# Nanobody substitutions against an ASCH domain-containing protein

The target is an ASCH domain-containing protein from Cytophagaceae.

Target sequence: MTLGFRTKWGKPPRPTEFEEKILDGRKKHTLREDPKDRWKAGNSIQFVVGNRTKDRRQFATGECTATQSVYLYTEIDSGRIGIQVNGRTLNRQAIELFVLNDGFDSLVEFDNWFRPLIENAPGKLLIRKLIHWTNLRY

Starting nanobody, numbered sequentially along the chain: DVQLQASGGGSVQAGGSLRLSCVASQNISDFYLIGWYRQVPGSQRERVALIVNTIIAYAGSVEGRFTISRDNAKNSIYLQMNNLKPEDSAVYYCRAVNSGDYWGQGTQVTVSS

Folding the sequences together gives this model.
Amino acid sequence: MTLGFRTKWGKPPRPTEFEEKILDGRKKHTLREDPKDRWKAGNSIQFVVGNRTKDRRQFATGECTATQSVYLYTEIDSGRIGIQVNGRTLNRQAIELFVLNDGFDSLVEFDNWFRPLIENAPGKLLIRKLIHWTNLRY
Amino acid sequence: DVQLQASGGGSVQAGGSLRLSCVASQNISDFYLIGWYRQVPGSQRERVALIVNTIIAYAGSVEGRFTISRDNAKNSIYLQMNNLKPEDSAVYYCRAVNSGDYWGQGTQVTVSS
């Protein structure tokens, strides 16, 4: 199964460095839509940049080691992003680690990426599959 | 401090094979990244092959010809090089990373046409 990664993001666009972070072990997972529940432990992964473009390039292969269900939302009291993994609410320290393990440099960058998606989601609850390729678990 | 000792280099005709070995001075089961890199004089060291957790990556120029592997019981990292080309001539370095980042001393590979 293919995972495409963006090489640039933001305003102005800046390098995501996701390929580098995957290849040096900093990026341990990704959040994807999976409404048909296609992702399973044991699935092979083709890691790709430039997906759906003429510059498409596979840079690695790997294996899905696990999947977890993730809810992203905004906290009522603070307006900050909250994360539940398999129904368990992450505390702030665990959220900071989650953000780094997902390949973002800071919670600010993660917030910029996901807040528009949360705000546009039904009930302002973004549902994603966390796809792992390491032994990390939440 | 981890010591990595690379060996298995040598001279070979184009189309030949070599197997590089890298032996660590301690157990390598906790290393999440192992790799082989190569360098020719006057150039930067380039990635050849990596294992990072479950991820395997090869340089495009060696994919299908080279295979990286590890044997934790022998504290060893390998590079099987098949169908060697003159362009593969370089000093090959092994690398292993856990909380530290360790490099072997290198082994010369020379491929003649």
């Amino acid at each position: 199964m293919t995972l495409g990664f963006r090489t640039k993001w933001g305003k102005p666009p800046r390098p995501t460095e996701f390929e580098e972070k995957i290849l040096d072990g900093r990026k341990k997972h990704t959040l994807r839509e999976d409404p048909k529940d296609r992702w399973k432990a044991g699935n092979s992964i083709q890691f790709v940049v430039g997906n759906r473009t003429k510059d498409r390039r596979q840079f690695a292969t790997g294996e899905c080691t696990a999947t977890q269900s993730v809810y992203l939302y905004t906290e009522i009291d603070s307006g900050r992003i909250g994360i539940q993994v398999n129904g368990r609410t992450l505390n702030r320290q665990a959220i900071e680690l989650f953000v780094l393990n997902d390949g973002f440099d800071s919670l600010v960058e993660f917030d910029n990426w996901f807040r528009p998606l949360i705000e546009n989601a039904p009930g302002k609850l973004l549902i994603r599959k966390l796809i792992h390729w390491t032994n990390l678990r939440y | 401090d981890v010591q990595l000792q690379a060996s298995g280099g040598g001279s070979v005709q184009a189309g030949g094979s070599l197997r590089l070995s890298c032996v660590a001075s301690q157990n390598i089961s906790d290393f999440y990244l192992i790799g082989w890199y190569r360098q020719v004089p006057g150039s930067q060291r380039e990635r050849v092959a990596l294992i990072v957790n479950t991820i395997i990556a090869y340089a495009g120029s060696v994919e299908g010809r080279f295979t990286i592997s590890r044997d934790n019981a022998k504290n060893s990292i390998y590079l099987q090089m098949n169908n060697l080309k003159p362009e593969d001539s370089a000093v090959y370095y092994c690398r292993a990373v856990n909380s530290g980042d360790y490099w072997g001393q290198g082994t010369q590979v020379t491929v003649s046409s």

Every structure and outcome below is a model's prediction, and none has been checked by experiment.

## Design 1: L50R

The predicted effect of L50R on binding, judged against the starting baseline, is a large reduction. Binder L50, in CDR2, only grazes target L23, and with arginine there the model cannot place the nanobody with confidence. A long, charged side chain may be unwelcome beside a leucine. The baseline stands.

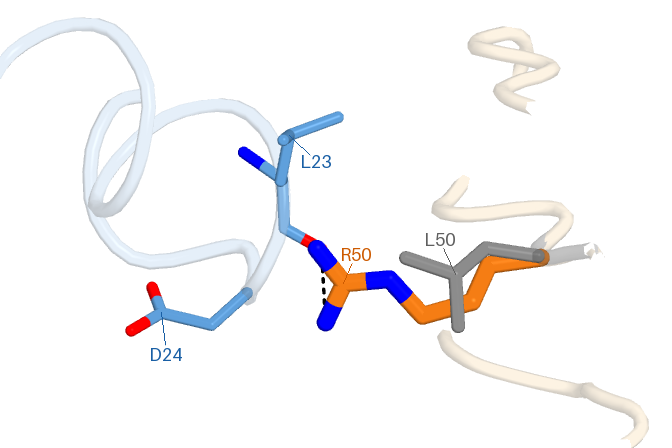
L50R beside target L23 and D24, with the old side chain in gray, the new one in orange and target residues in blue. Each close-up shows one of several predicted models, with close polar atoms joined by dashes; some don't hold up in repeat predictions, and the text doesn't count them.

## Design 2: Y32Q

When Y32Q is modeled, the complex is destabilized. Binder Y32, in CDR1, lies lightly against target D24 and G25, while the glutamine variant yields no reliable docking. So faint a contact hardly explains the loss, though the ring might help shape the binder's own loops. Y32 stays.

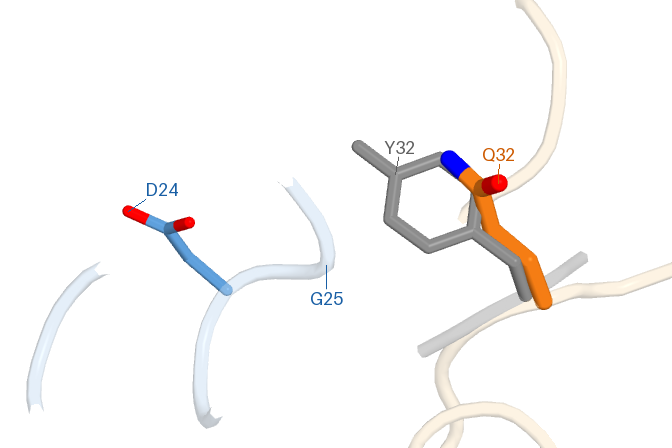
Y32Q near target D24 and G25.

## Design 3: Y32N

Per the model, Y32N probably impairs recognition of the target severely. Asparagine, a shorter amide than glutamine, replaces the ring that brushes target D24 and G25, and again no dependable binding mode emerges. Neither polar amide stands in for tyrosine, so the baseline is unchanged.

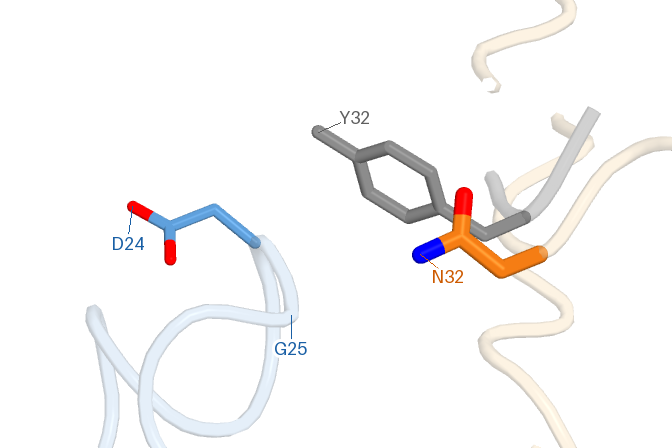
Y32N near target D24 and G25.

## Design 4: I55V

Carrying I55V, the modeled complex appears far more stable than the baseline. Binder I55, in CDR2, rests against target F47 and W133. Valine keeps both aromatic partners and adds target I22, despite being one carbon smaller. The likely reading is that a compact, branched side chain settles more fully into this hydrophobic pocket. I55V enters the baseline.

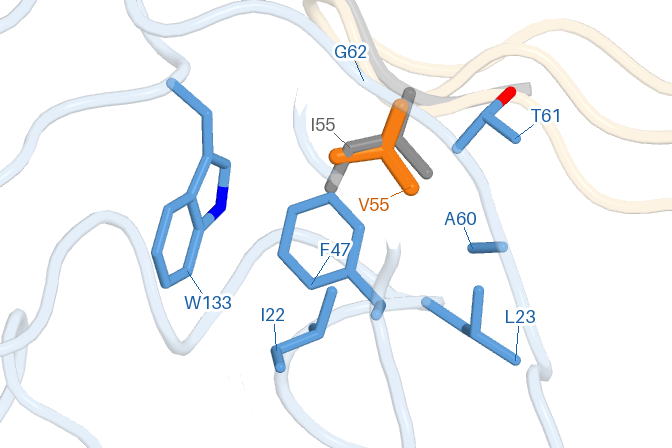
I55V among target I22, L23, F47, A60 and W133.

## Design 5: L50F

For L50F, predicted binding deteriorates sharply relative to the baseline. The marginal contact of binder L50 with target L23 becomes real packing with phenylalanine, so the contacts alone do not account for the result. The rigid ring may crowd its neighbors or alter the nanobody's approach. L50 stays.

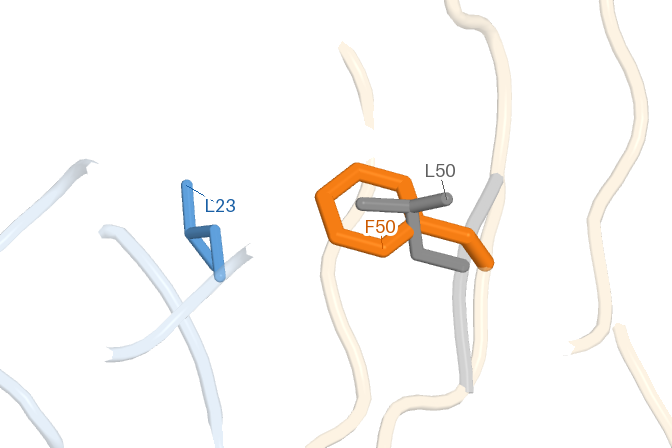
L50F beside target L23.

## Design 6: T54A and S99T

The computed effect of T54A with S99T is an improvement in binding. Binder T54, in CDR2, hydrogen-bonds to the backbone of target E63 and W133 and leans on E63. A54 bonds to both through its own backbone, and its packing shifts to W133. Losing the threonine hydroxyl may let the two main chains meet directly.

Binder position 99, in CDR3, has no lasting target contact as serine or threonine. The contacts point toward position 54, but neither substitution is modeled alone, so the credit cannot be divided. Both join the baseline.

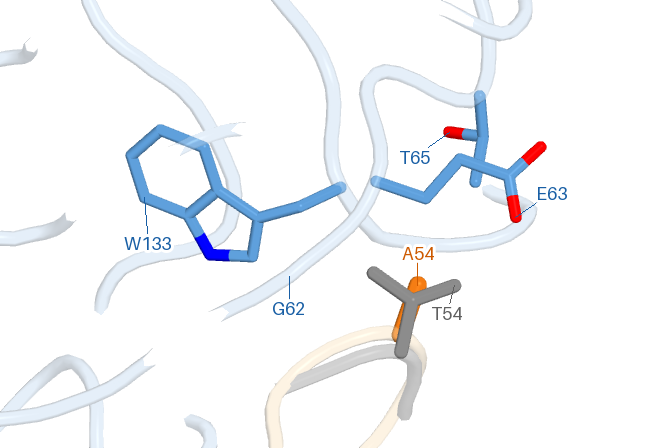
T54A beside target G62, E63, T65 and W133.

## Design 7: V55I

When V55I is modeled, the complex is destabilized. Restoring isoleucine at binder position 55 preserves packing with target F47 and W133 but gives up I22. This mirrors design 4 and shows that the predicted preference for valine holds with A54 and T99 in place. V55 remains.

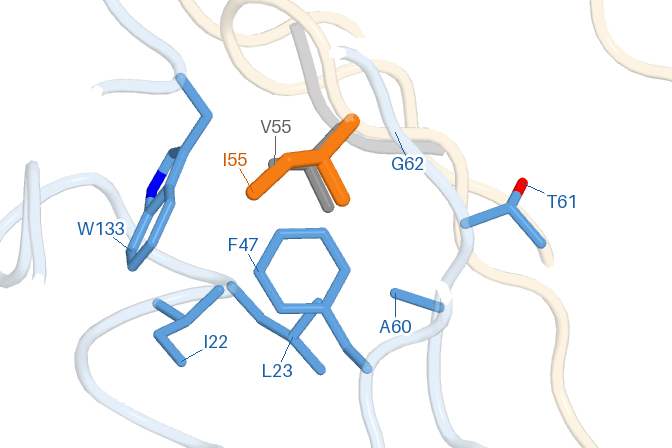
V55I among target I22, L23, F47, A60 and W133.

## Design 8: Y32L

According to the model, Y32L probably weakens recognition considerably. Leucine at binder position 32 skims target D24 and G25 much as tyrosine does, leaving the loss unexplained by contacts. With a hydrophobic replacement faring poorly alongside two polar ones, the aromatic ring or its hydroxyl seems to matter, perhaps within the nanobody itself. The baseline keeps Y32.

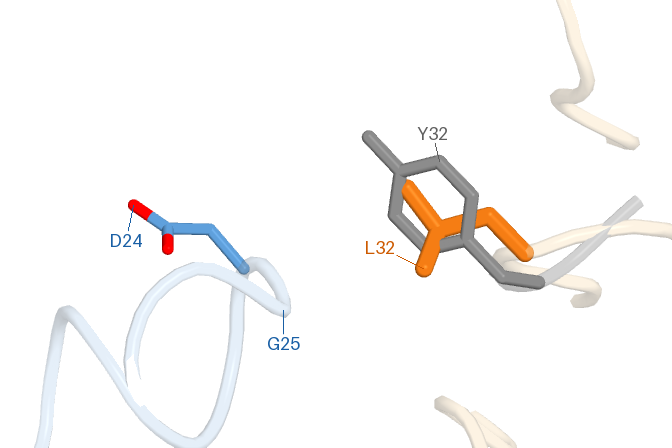
Y32L near target D24 and G25.

## Design 9: V55M

With V55M, the predicted complex appears much less stable than the baseline. Methionine at binder position 55 retains target I22 and F47 and reaches L23 and A60, but loses W133. Nearby, binder L50 now packs against target L23, while binder V52 loses L23 and binder A54 stops packing against W133. The longer chain seems to dislodge CDR2, at a cost that its new contacts do not repay. V55 stays.

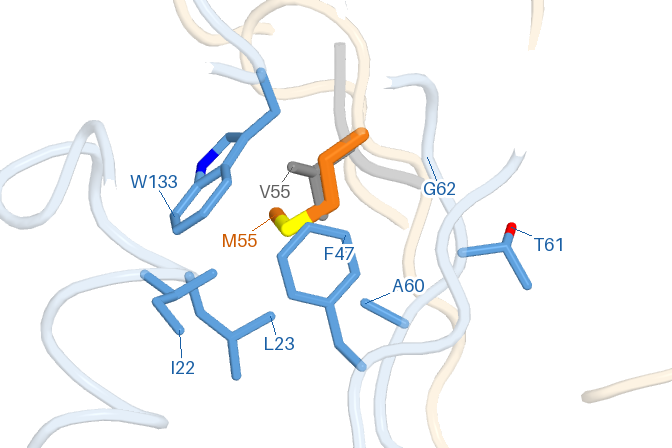
V55M among target I22, L23, F47, A60 and W133.

## Design 10: V55L

For V55L, computed binding declines relative to the baseline. Of the three target residues that binder V55 packs against, leucine holds only F47, losing I22 and W133. Leucine is larger and branches farther from the backbone. All three larger side chains trail valine, suggesting that this pocket selects for size and shape as well as hydrophobicity. The baseline stands.

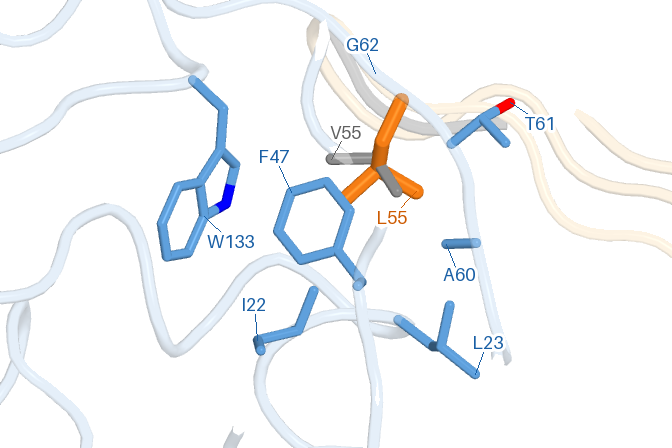
V55L among target I22, L23, F47, A60 and W133.

## Design 11: L33I and L50Q

The predicted effect of L33I with L50Q is a large reduction in binding. Binder position 33, in CDR1, packs against target D24 with either side chain. Binder Q50 trades leucine's light touch on target L23 for a hydrogen bond to that residue's backbone. The bond may not repay the cost of stripping water from an amide. Earlier losses at position 50 make L50Q suspect, but L33I could also contribute. Neither is kept.

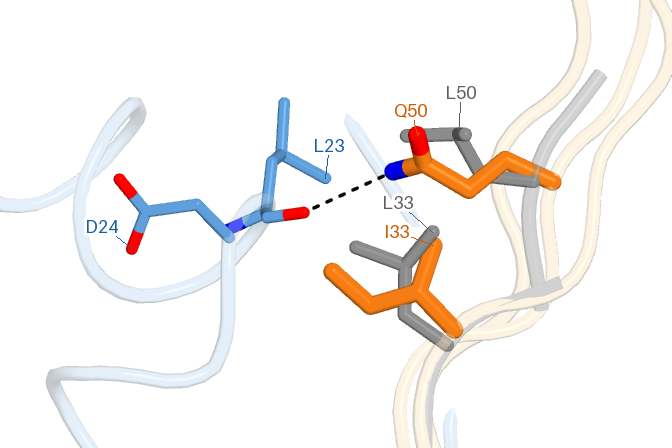
L33I and L50Q beside target L23 and D24.

## Design 12: N53P and A54V

When N53P and A54V are modeled together, the complex is strongly destabilized. In the baseline, binder N53 rests on target T134, and binder A54 forms main-chain hydrogen bonds with target E63 and W133. The variant has no trustworthy placement. Proline restricts backbone angles and valine adds bulk close to the main chain, so either could distort this stretch of CDR2. Both are dropped.

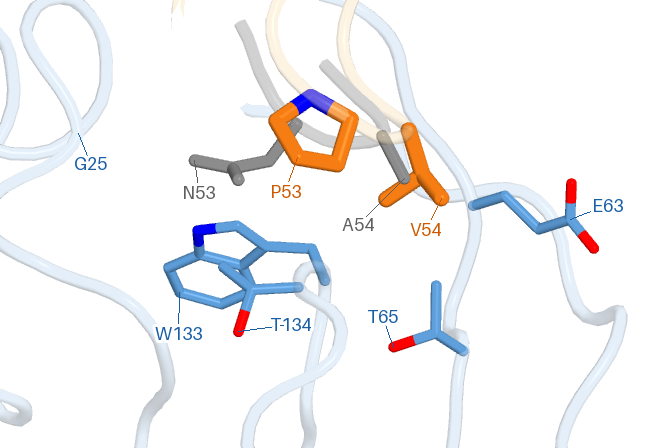
N53P and A54V laid onto the earlier design's pose, near target G25, E63, T65, W133 and T134.

## Design 13: N53Y

Per the model, N53Y probably enhances recognition of the target. Binder N53 packs only against target T134, whereas tyrosine keeps that contact and extends to G25 and K28. A flat ring can lie over glycine's exposed backbone and along the hydrocarbon part of lysine, which plausibly lets it bridge these two target loops. N53Y enters the baseline.

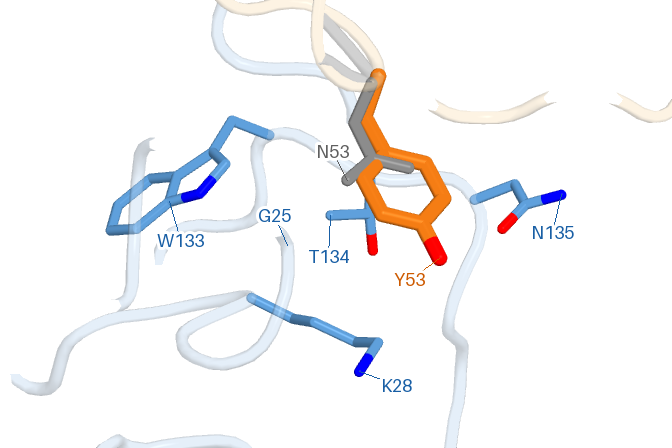
N53Y among target G25, K28, W133, T134 and N135.

## Design 14: A54F

Carrying A54F, the modeled complex appears about as stable as the baseline. Binder F54 preserves the main-chain hydrogen bonds to target E63 and W133, still packs against W133, and spreads onto T65, T134 and N135. Binder R47 also gains contact with target L23. The added surface brings no clear benefit, perhaps because the ring's new partners are polar. A54 stays.

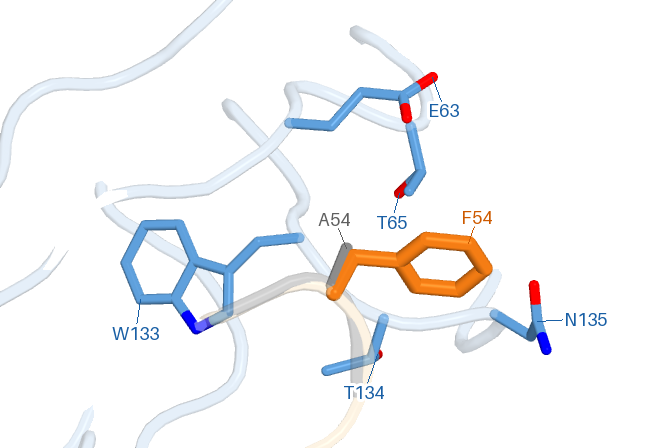
A54F beside target E63, T65, W133, T134 and N135.

## Design 15: A54P

For A54P, predicted binding deteriorates steeply relative to the baseline. Binder A54 engages target E63 and W133 through its backbone, and the proline variant cannot be docked convincingly. Proline has no backbone NH to donate and constrains the loop. Since phenylalanine keeps the bonds and is tolerated, their disruption is a likelier cause than size. The baseline is unchanged.

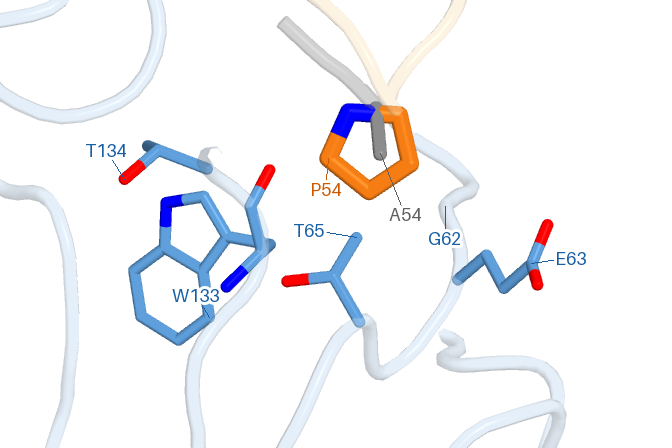
A54P laid onto the earlier design's pose, near target G62, E63, T65, W133 and T134.

## Design 16: Y53R

The computed effect of Y53R on binding is a large reduction. Binder Y53 spans target G25, K28 and T134, while arginine leaves the nanobody's position uncertain. The change removes the aromatic ring and may bring a positive charge close to K28, and either could be costly. Y53 remains.

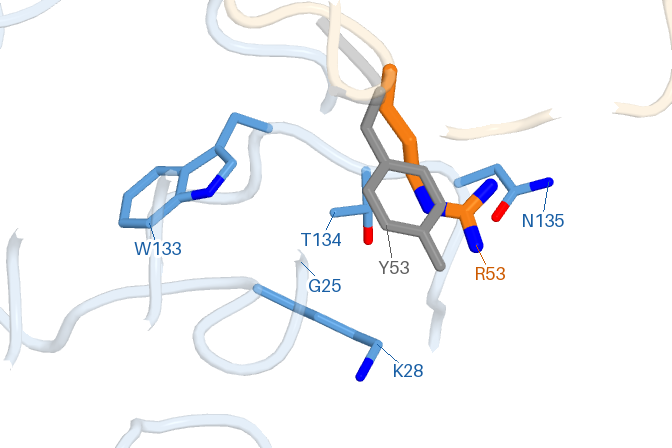
Y53R among target G25, K28, W133, T134 and N135.

## Design 17: L50S and I56L

When L50S and I56L are modeled together, the complex is destabilized. Binder S50 loses leucine's slight contact with target L23. In CDR2, binder L56 keeps the main-chain hydrogen bond that I56 makes to target T61, but binder A54 no longer packs against target W133. A gap at position 50 or weaker strand preference at 56 could shift the loop, and this design cannot separate the two. Neither substitution is adopted.

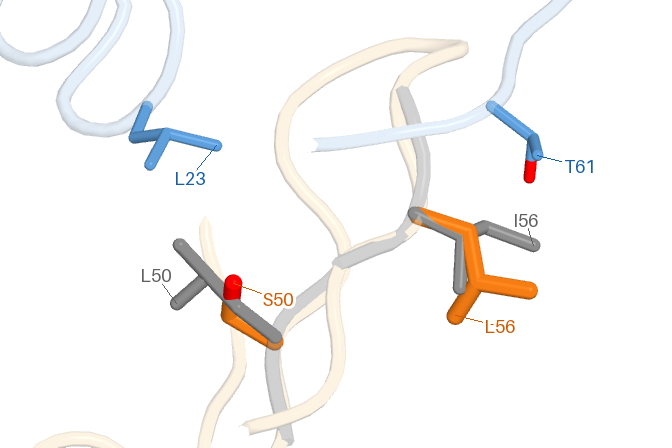
L50S and I56L near target L23 and T61.

## The best design

The best is design 13, which carries N53Y, T54A, I55V and S99T. It is predicted to bind far better than the starting nanobody, and its interface is modeled with confidence.

Final sequence: DVQLQASGGGSVQAGGSLRLSCVASQNISDFYLIGWYRQVPGSQRERVALIVYAVIAYAGSVEGRFTISRDNAKNSIYLQMNNLKPEDSAVYYCRAVNTGDYWGQGTQVTVSS

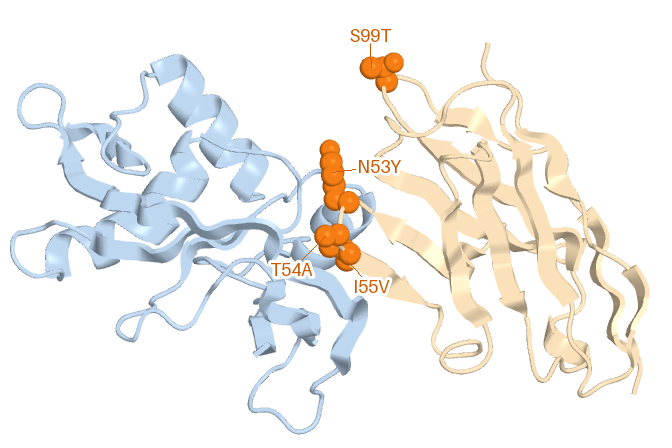
The whole final complex, with the target in pale blue, the binder in pale orange and side chains that differ from the start as orange spheres.

## What this target wants from a binder

The predictions favor an interface carried by CDR2. Binder position 55 does best with compact, branched valine, which meets target I22, F47 and W133 at once. Position 53 favors tyrosine, bridging target G25, K28 and T134. Binder positions 54 and 56 supply main-chain hydrogen bonds, 54 to target E63 and W133 and 56 to target T61. Alanine suffices at 54, and phenylalanine is tolerated without clear gain. Around this core, binder L33, V52 and A57 rest on target D24, L23 and A60, respectively.

The predictions also favor keeping binder Y32 and L50: both make only light contact, yet every design that replaces either does worse. They argue against larger side chains at 55, arginine at 53 and proline at 54. An extra contact or hydrogen bond is no guarantee of better predicted binding, and additions seem most useful when they leave the backbone pairing and the packing against target W133 intact.